# Substitutions in a nanobody directed at a bacterial putative pre-16S rRNA nuclease

Target, the putative pre-16S rRNA nuclease: MGDLGRVMALDVGDARIGVAFSDPLRVIASPHGVVKAAPRAVALAELKRMAAEREAVLVVAGLPLESSGDEGPQAAKVRAFMEEFSREIPLPVVLQDERLTTVSAERVLISANMRRENRRGVVDKVAAAHILQAWLDRAASRRAAAE

Starting nanobody (VHH, 126 residues): EVQLVESGGGLVQAGDSLRLSCTASGRTFSIILAAWFRQAPGKEREFVSVIIWSANFPDYADSVRGRFSISADSAKNTVYLQMNSLKPEDTAVYYCAVDTSNIIPNWDQPSHYDHWGQGTQVTVSS

Modelled complex:
């Protein structure tokens, strides 16, 4: 099994962006860090640096659709951010429907288990890791059949 | 203008292998997503396989998983579909399609691809 390249994952929020990366073989997702979402240009520069340093080849960003499946205001903000991201950082972007993951439930459990002042950054990067792990697990199932 | 040319189709027997190629030419832009679709007579185009080019991230329709393999060679602007263990139900015209958007659409929908080849016939006899 050869080196497939790392996948970067983002949990984009109004104030903070959670960041996770896979290993180069795309087996394990790990929380990496948190970036302040504003100013936008500073956030994008930091994300570009992280992606380059880890040699990411793909970005997966969570898309927080409403339970109905419609894009609400939060999903629209994430889409707009990722469109600007894609203009500045030359990596392909997949928007992952968060309803197809356990990330919403995990955010609640993580928040319930931590002190208030520590929750924000940890929740964001752990959520990014959960989004990424779900993506990797689905992809691994598909690749295992191909040889 | 971007042009896509498929090649490698033909007549084979069940159990045989074929390798299809799709080469991009003309005024090319960075290809992000490349896919294969197929269309049997009287049926709609159906998704076969896709690859996120720079990420070497493939996906497959359930009907071909384990038998078909997609790959890309960016130096040659070419995507390949290796088709093993062919069955008569794989008989179809195979089309190559690409998308150049950095935000990747739902890749199993033909309407999301900007550029299409003219197709190559694959016929699998029993």
């Amino acid at each position: 099994m050869g080196d497939l390249g790392r996948v970067m994952a983002l949990d984009v929020g109004d104030a903070r962006i959670g960041v996770a990366f896979s290993d180069p073989l795309r087996v394990i997702a790990s929380p990496h860090g948190v970036v302040k979402a504003a100013p936008r240009a500073v956030a994008l520069a930091e994300l570009k640096r992280m992606a380059a340093e880890r040699e990411a080849v793909l970005v997966v960003a969570g898309l927080p659709l409403e339970s109905s499946g419609d894009e609400g205001p939060q999903a629209a903000k994430v889409r707009a951010f990722m469109e600007e991201f894609s203009r500045e950082i030359p990596l392909p972007v997949v928007l992952q429907d968060e309803r197809l993951t356990t990330v919403s439930a995990e955010r609640v459990l993580i928040s319930a288990n931590m002190r208030r002042e520590n929750r924000r950054g940890v929740v964001d990067k752990v959520a990014a890791a959960h989004i990424l792990q779900a993506w990797l697990d689905r992809a691994a199932s598909r690749r295992a059949a191909a040889e | 203008e971007v042009q896509l040319v498929e090649s490698g189709g033909g007549l084979v027997q069940a159990g045989d292998s074929l390798r299809l190629s799709c080469t991009a030419s003309g005024r090319t832009f960075s290809i992000i997503l490349a896919a294969w679709f197929r269309q049997a007579p009287g049926k709609e185009r159906e998704f076969v396989s896709v690859i996120i080019w720079s990420a070497n991230f493939p996906d497959y329709a359930d009907s071909v998983r384990g038998r078909f393999s997609i790959s890309a060679d960016s130096a040659k602007n070419t995507v390949y579909l290796q088709m093993n263990s062919l069955k008569p139900e794989d008989t179809a015209v195979y089309y190559c399609a690409v998308d150049t958007s950095n935000i990747i659409p739902n890749w199993d929908q033909p309407s999301h691809y900007d550029h299409w080849g003219q197709g190559t016939q694959v016929t699998v006899s029993s």

The site spans target strand residues Leu58 and Val93 to Leu95, with neighbouring loops and helices. In the binder's CDR3, Asn102 and Ile104 pair with the backbone of target Val93, while Ile103 sits between that strand and a helix. In CDR2, Ile52 and Ala55 cover target Leu58, Phe57 meets target Trp135 and Ala139, and Asp59 forms a salt bridge with target Arg142. Framework residues Tyr60 and Arg65 rest against the helix bearing that arginine.

All structures and outcomes here are computed predictions, with no laboratory measurement behind them. Numbering is sequential along each chain and follows no antibody scheme. Residues belong to the binder unless assigned to the target.

## The CDR3 strand and CDR2

The first mutant combines serine 54 to valine with isoleucine 104 to valine, and is predicted to be strongly affinity-reducing. Originally, Ser54 grazes target Val57 and Pro92, and Ile104 lies across target Pro92, Val93 and Val94. The mutant cannot be placed reliably on the target, and neither substitution can be blamed separately.

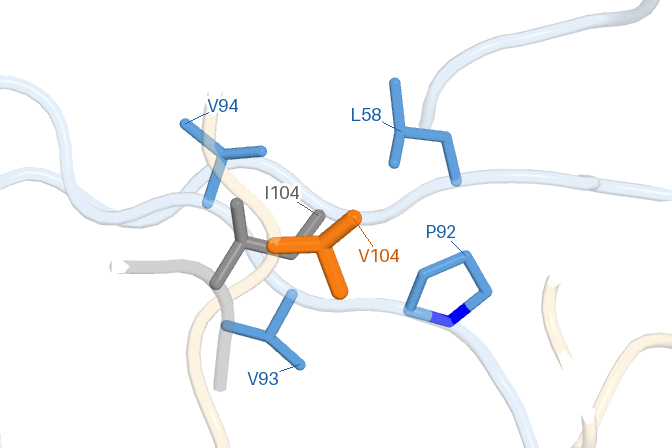
Isoleucine 104 to valine, with the old side chain in gray, the new in orange, and target Leu58, Pro92, Val93 and Val94 in blue. The close-ups each come from a single predicted structure, whose polar contacts are dashed; a bond that most other predictions lack is treated as absent in the text.

With isoleucine 104 to methionine alone, the binder is predicted to fall far short of the starting design. No dependable binding mode emerges. Methionine is hydrophobic too, but longer, unbranched and more flexible, which suggests that shape matters where this residue pairs with target Val93.

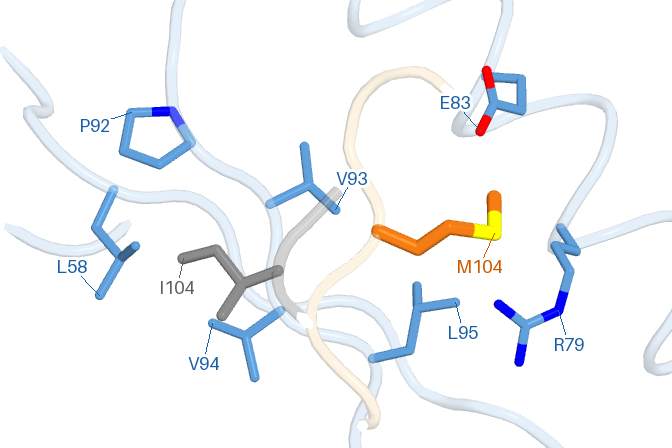
Isoleucine 104 to methionine, with target Leu58 and Pro92 to Leu95.

After aspartate 59 to lysine and asparagine 102 to arginine, the binder shows a large predicted loss in affinity, and its placement is uncertain. Lysine reverses the charge that paired with target Arg142, while arginine replaces a side chain hydrogen-bonded to the backbone of target Ser86. This mutant alone cannot separate the effects, and the starting design stays.

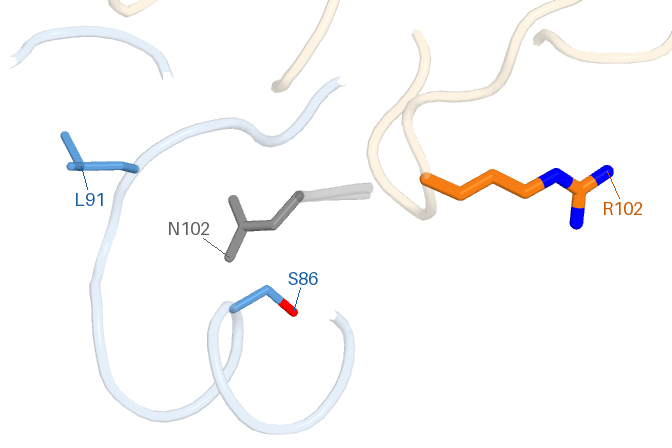
Asparagine 102 to arginine, overlaid on the earlier design's pose beside target Ser86 and Leu91.

Under asparagine 102 to arginine by itself, interaction with the target is predicted to be favoured. Arg102 preserves the hydrogen bonds to the backbones of target Ser86 and Val93, and its longer side chain adds packing against target Ser86 and Pro90. It is carried forward. The comparison also points to Lys59 as the cause of the preceding loss, plausibly through repulsion from target Arg142.

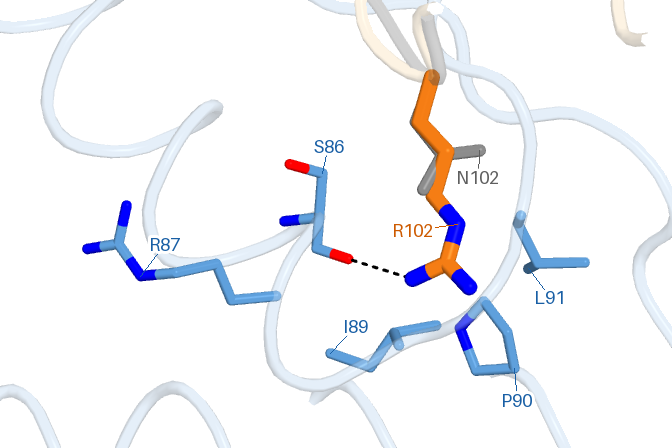
Asparagine 102 to arginine, with target Ser86, Arg87, Ile89, Pro90 and Leu91.

## CDR3 and the groove between helix and strand

When serine 111 to alanine is introduced, the modelled complex is about as tight as that of the best design so far. Neither side chain makes lasting contact with the target from this part of CDR3, so the hydroxyl seems dispensable. Ser111 is kept.

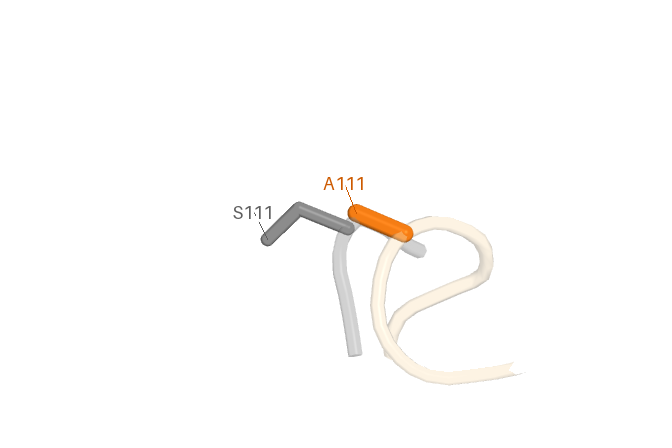
Serine 111 to alanine, with no target residue near enough to draw.

The arginine 102 to alanine mutant is predicted to bind far less tightly than the best design so far, and it has no well-defined pose. Alanine cannot offer the side-chain hydrogen bond that both asparagine and arginine make to target Ser86, and it lacks arginine's reach toward target Pro90. These deficits probably explain the loss.

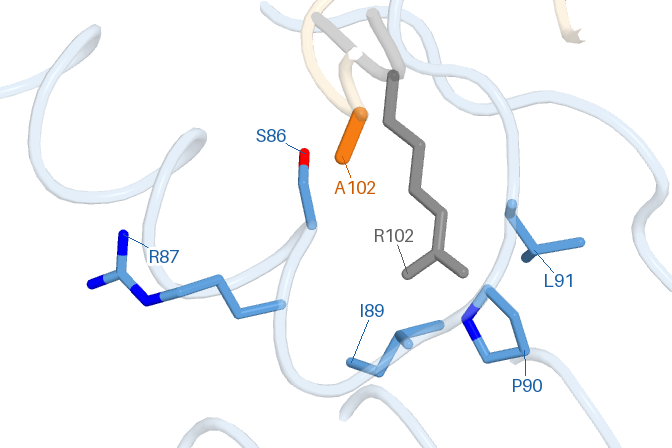
Arginine 102 to alanine, with target Ser86, Arg87, Ile89, Pro90 and Leu91.

Isoleucine 103 to threonine is classed by prediction as strongly affinity-reducing. Ile103 fills a groove between target helix residues Met82, Glu83 and Ser86 and target strand residues Val93 and Leu95. Threonine keeps the branched shape but is smaller and more polar, so it likely fills this space poorly, although the mutant gives no trustworthy pose to inspect.

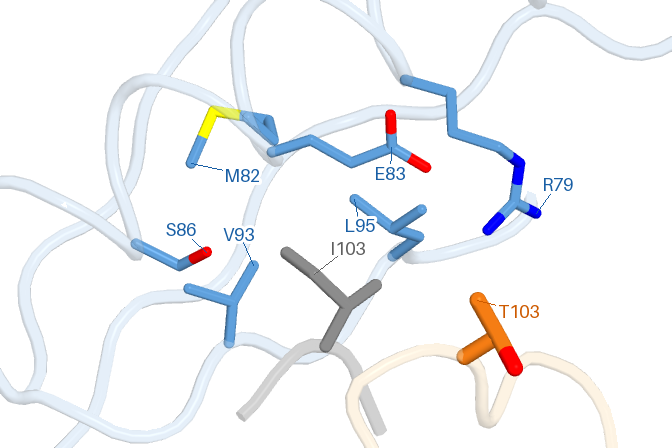
Isoleucine 103 to threonine, overlaid on the earlier design's pose among target Met82, Glu83, Ser86, Val93 and Leu95.

With isoleucine 32 to valine, proline 58 to threonine and proline 105 to aspartate in place, the binder is predicted to outbind the best design so far. Position 32 in CDR1 still only brushes target Pro92, and position 58 in CDR2 stays out of steady contact. Unlike the proline, Asp105 engages the target, forming a salt bridge with its Arg79 and touching its Leu95, despite the like charge of target Glu71 nearby.

Elsewhere, Asn56 gains hydrogen bonds to target Leu4 and Arg26, while Ile52, Phe57 and Arg102 lose some packing. The salt bridge is a plausible contributor, but no substitution is isolated. All three are carried forward.

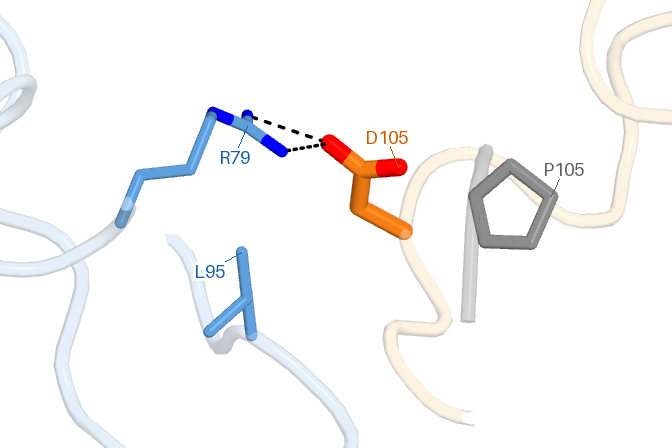
Proline 105 to aspartate, with target Arg79 and Leu95.

After isoleucine 103 to glutamine, the binder is expected to lose much of its affinity relative to the best design so far, and no convincing complex forms. Glutamine is longer than threonine, so length alone seems insufficient here. Its polar amide is probably a poor replacement for hydrocarbon against target Met82, Val93 and Leu95.

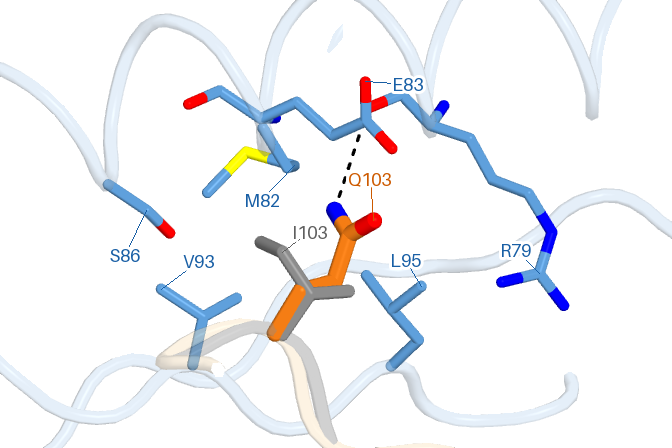
Isoleucine 103 to glutamine, with target Arg79, Met82, Glu83, Ser86, Val93 and Leu95.

## Polar contacts of CDR2 and CDR3, and their surroundings

Under asparagine 56 to glutamate, binding is predicted to be disfavoured. Glu56 retains the hydrogen bonds to target Leu4 and Arg26 and adds contact with target Gly2 and Asp3, but Tyr60 loses its backbone hydrogen bond to target Arg142. That loss, or the placement of a carboxylate beside target Asp3, may outweigh the extra packing. Asn56 stays.

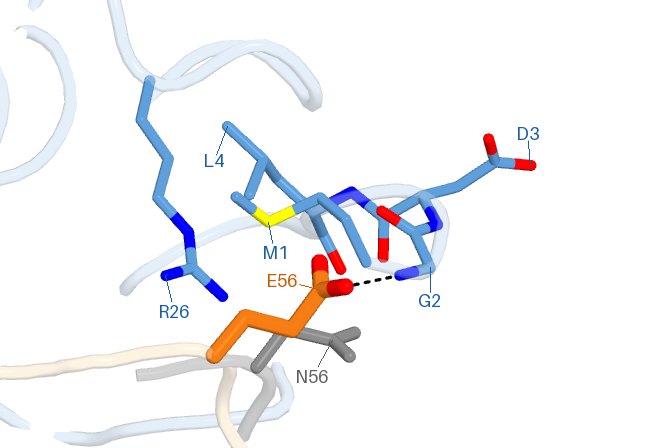
Asparagine 56 to glutamate, with target Met1 to Leu4 and Arg26.

When aspartate 59 to lysine, isoleucine 104 to valine and aspartate 105 to glutamate are introduced together, the modelled complex is far weaker. Lys59 puts a positive charge beside target Arg142 in place of a salt bridge. Val104 keeps backbone pairing with target Val93 but loses it with target Leu95, while Glu105 still bridges to target Arg79. Asn56, Tyr60 and Arg65 also lose hydrogen bonds. Harm from the charge reversal fits the earlier Lys59 result, though the other substitutions may contribute.

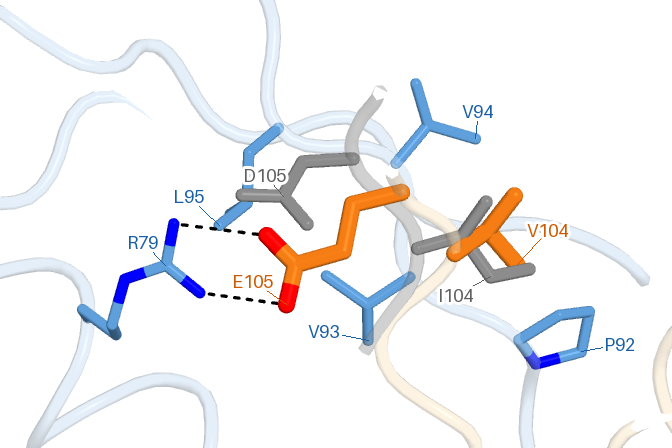
Isoleucine 104 to valine and aspartate 105 to glutamate, with target Arg79 and Pro92 to Leu95.

The mutant carrying alanine 34 to threonine and histidine 112 to glutamine is predicted to bind more tightly than the best design so far. Neither position, in CDR1 and CDR3 respectively, touches the target consistently before or after, so the contacts do not explain the gain. Both substitutions are carried forward.

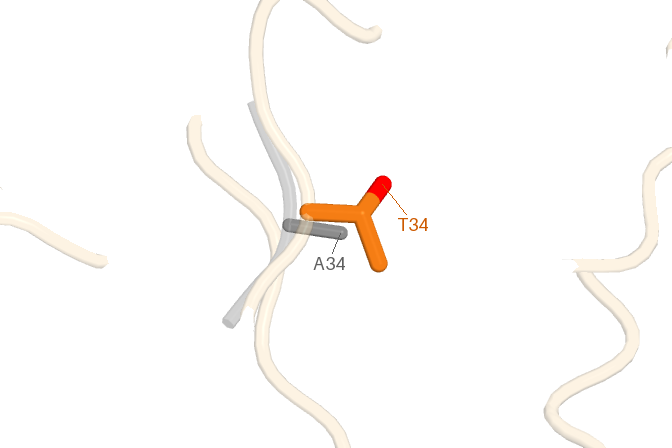
Alanine 34 to threonine, with no target residue near enough to draw.

Asparagine 56 to serine with aspartate 59 to phenylalanine is computed to be affinity-reducing. Ser56 still touches target Leu4 but no longer hydrogen-bonds to its backbone. Phe59 lies against target Ala139 and Arg142 without the salt bridge. Other contacts shift, including new packing of Trp107 against target Trp135. The added packing apparently fails to repay the lost polar interactions, although each substitution's share is unknown.

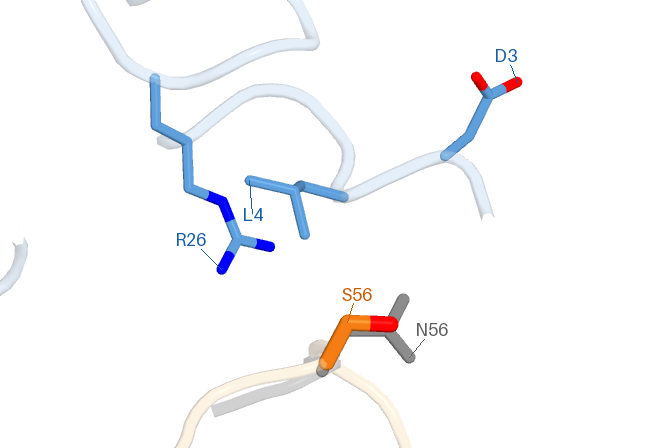
Asparagine 56 to serine, with target Asp3, Leu4 and Arg26.

## The strand edge and its flanks

With serine 54 to leucine and isoleucine 104 to lysine in place, the binder is predicted to underperform the best design so far by a wide margin, and its position is unresolved. Ile104 had paired with the backbone of target Val93 and Leu95 and rested against target Val94. A charge on this nonpolar patch could be costly, as could added bulk near target Pro92.

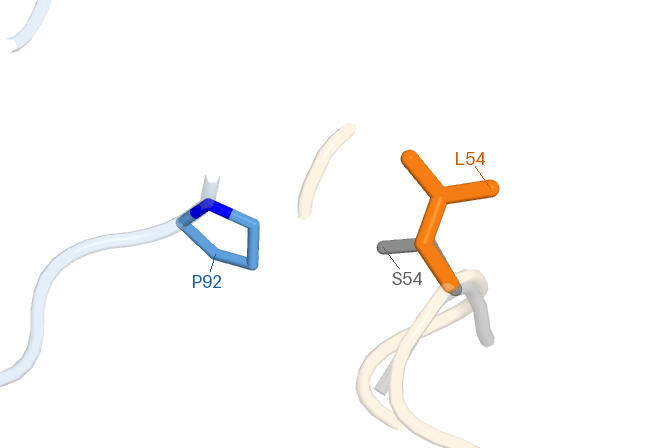
Serine 54 to leucine, overlaid on the earlier design's pose beside target Pro92.

After proline 110 to leucine, predicted affinity is roughly level with the best design so far. This CDR3 position has no persistent target contact with either residue, so the larger hydrophobic side chain appears to have nothing to engage. Pro110 is kept.

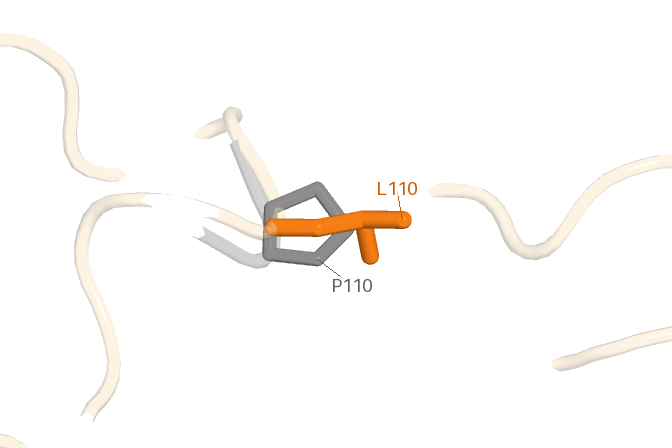
Proline 110 to leucine, with no target residue near enough to draw.

Under aspartate 105 to arginine, predicted binding is essentially unaffected. The salt bridge to target Arg79 gives way to one with target Glu71, and Arg105 also touches target Leu63 while lying near the like charge of target Arg79. With oppositely charged partners within reach, this position seems able to use either sign. Asp105 is kept.

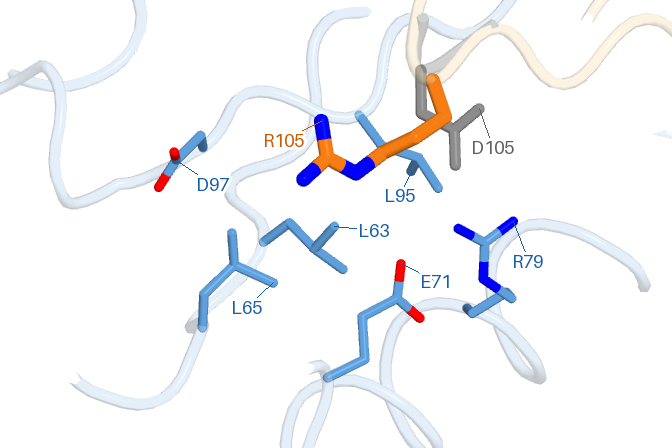
Aspartate 105 to arginine, with target Leu63, Leu65, Glu71, Arg79, Leu95 and Asp97.

When isoleucine 103 to tyrosine is introduced, the modelled complex is about as tight as before. The ring keeps contact with target Met82, Glu83 and Leu95, and Tyr103 hydrogen-bonds to target Arg79. Arg102 gains hydrogen bonds to the backbone of target Arg87 and Ile89, while Ile104 loses its pairing with target Leu95. Tyrosine plausibly supplies the nonpolar surface that threonine and glutamine lack. Ile103 is kept.

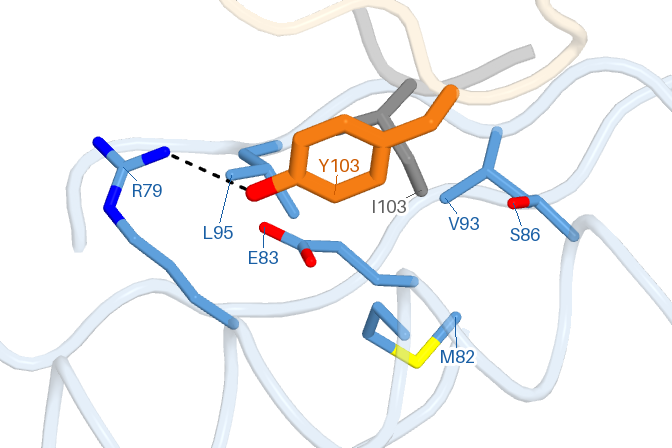
Isoleucine 103 to tyrosine, with target Arg79, Met82, Glu83, Ser86, Val93 and Leu95.

The asparagine 56 to glycine mutant is expected to bind less tightly than the best design so far. Where Asn56 hydrogen-bonds to target Leu4 and Arg26, glycine makes only glancing contact. Even the bond made through the binder's backbone disappears, suggesting that removing the side chain also loosens this part of CDR2.

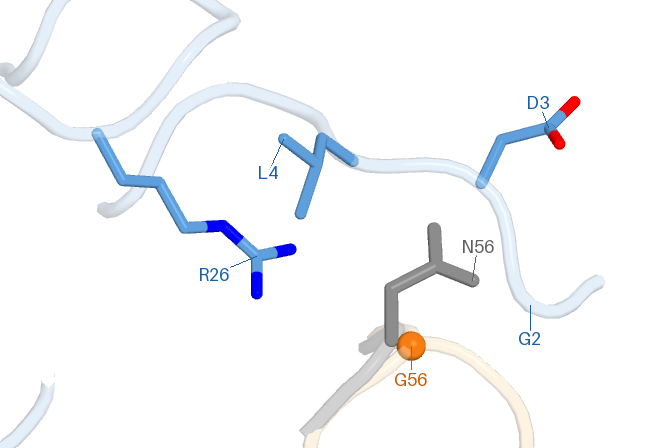
Asparagine 56 to glycine, with target Gly2, Asp3, Leu4 and Arg26.

## The whole interface

The best design overall carries Val32, Thr34, Thr58, Arg102, Asp105 and Gln112. It is predicted to bind far better than the starting nanobody, and its interface is modelled with confidence.

Final sequence: EVQLVESGGGLVQAGDSLRLSCTASGRTFSIVLTAWFRQAPGKEREFVSVIIWSANFTDYADSVRGRFSISADSAKNTVYLQMNSLKPEDTAVYYCAVDTSRIIDNWDQPSQYDHWGQGTQVTVSS

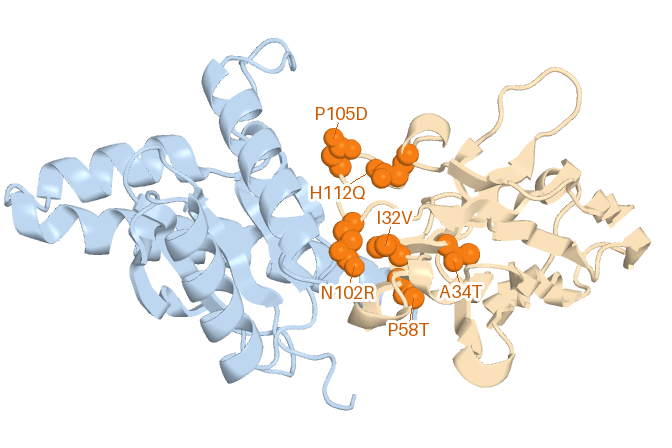
The final complex, with the target in pale blue, the binder in pale orange and the side chains that differ from the start as orange spheres.

The predictions favour a CDR3 that pairs with the backbone of target Val93 and Leu95, supported by well-fitted side chains. Position 102 does best with arginine, which hydrogen-bonds to target Ser86 and reaches target Pro90. Position 103 needs substantial nonpolar surface, from isoleucine or tyrosine. Position 104 favours isoleucine: methionine is strongly disfavoured, while valine and lysine appear only in poorly performing combinations. Position 105 accepts aspartate or arginine, each finding a salt-bridge partner.

In CDR2, the predictions favour asparagine at 56, beside target Leu4 and Arg26, and aspartate at 59, opposite target Arg142. They argue against lysine at 59, glutamate or glycine at 56, alanine at 102, and threonine or glutamine at 103. Away from direct contact, the substitutions at 110 and 111 make little difference, whereas Thr34 and Gln112 are favoured as a pair.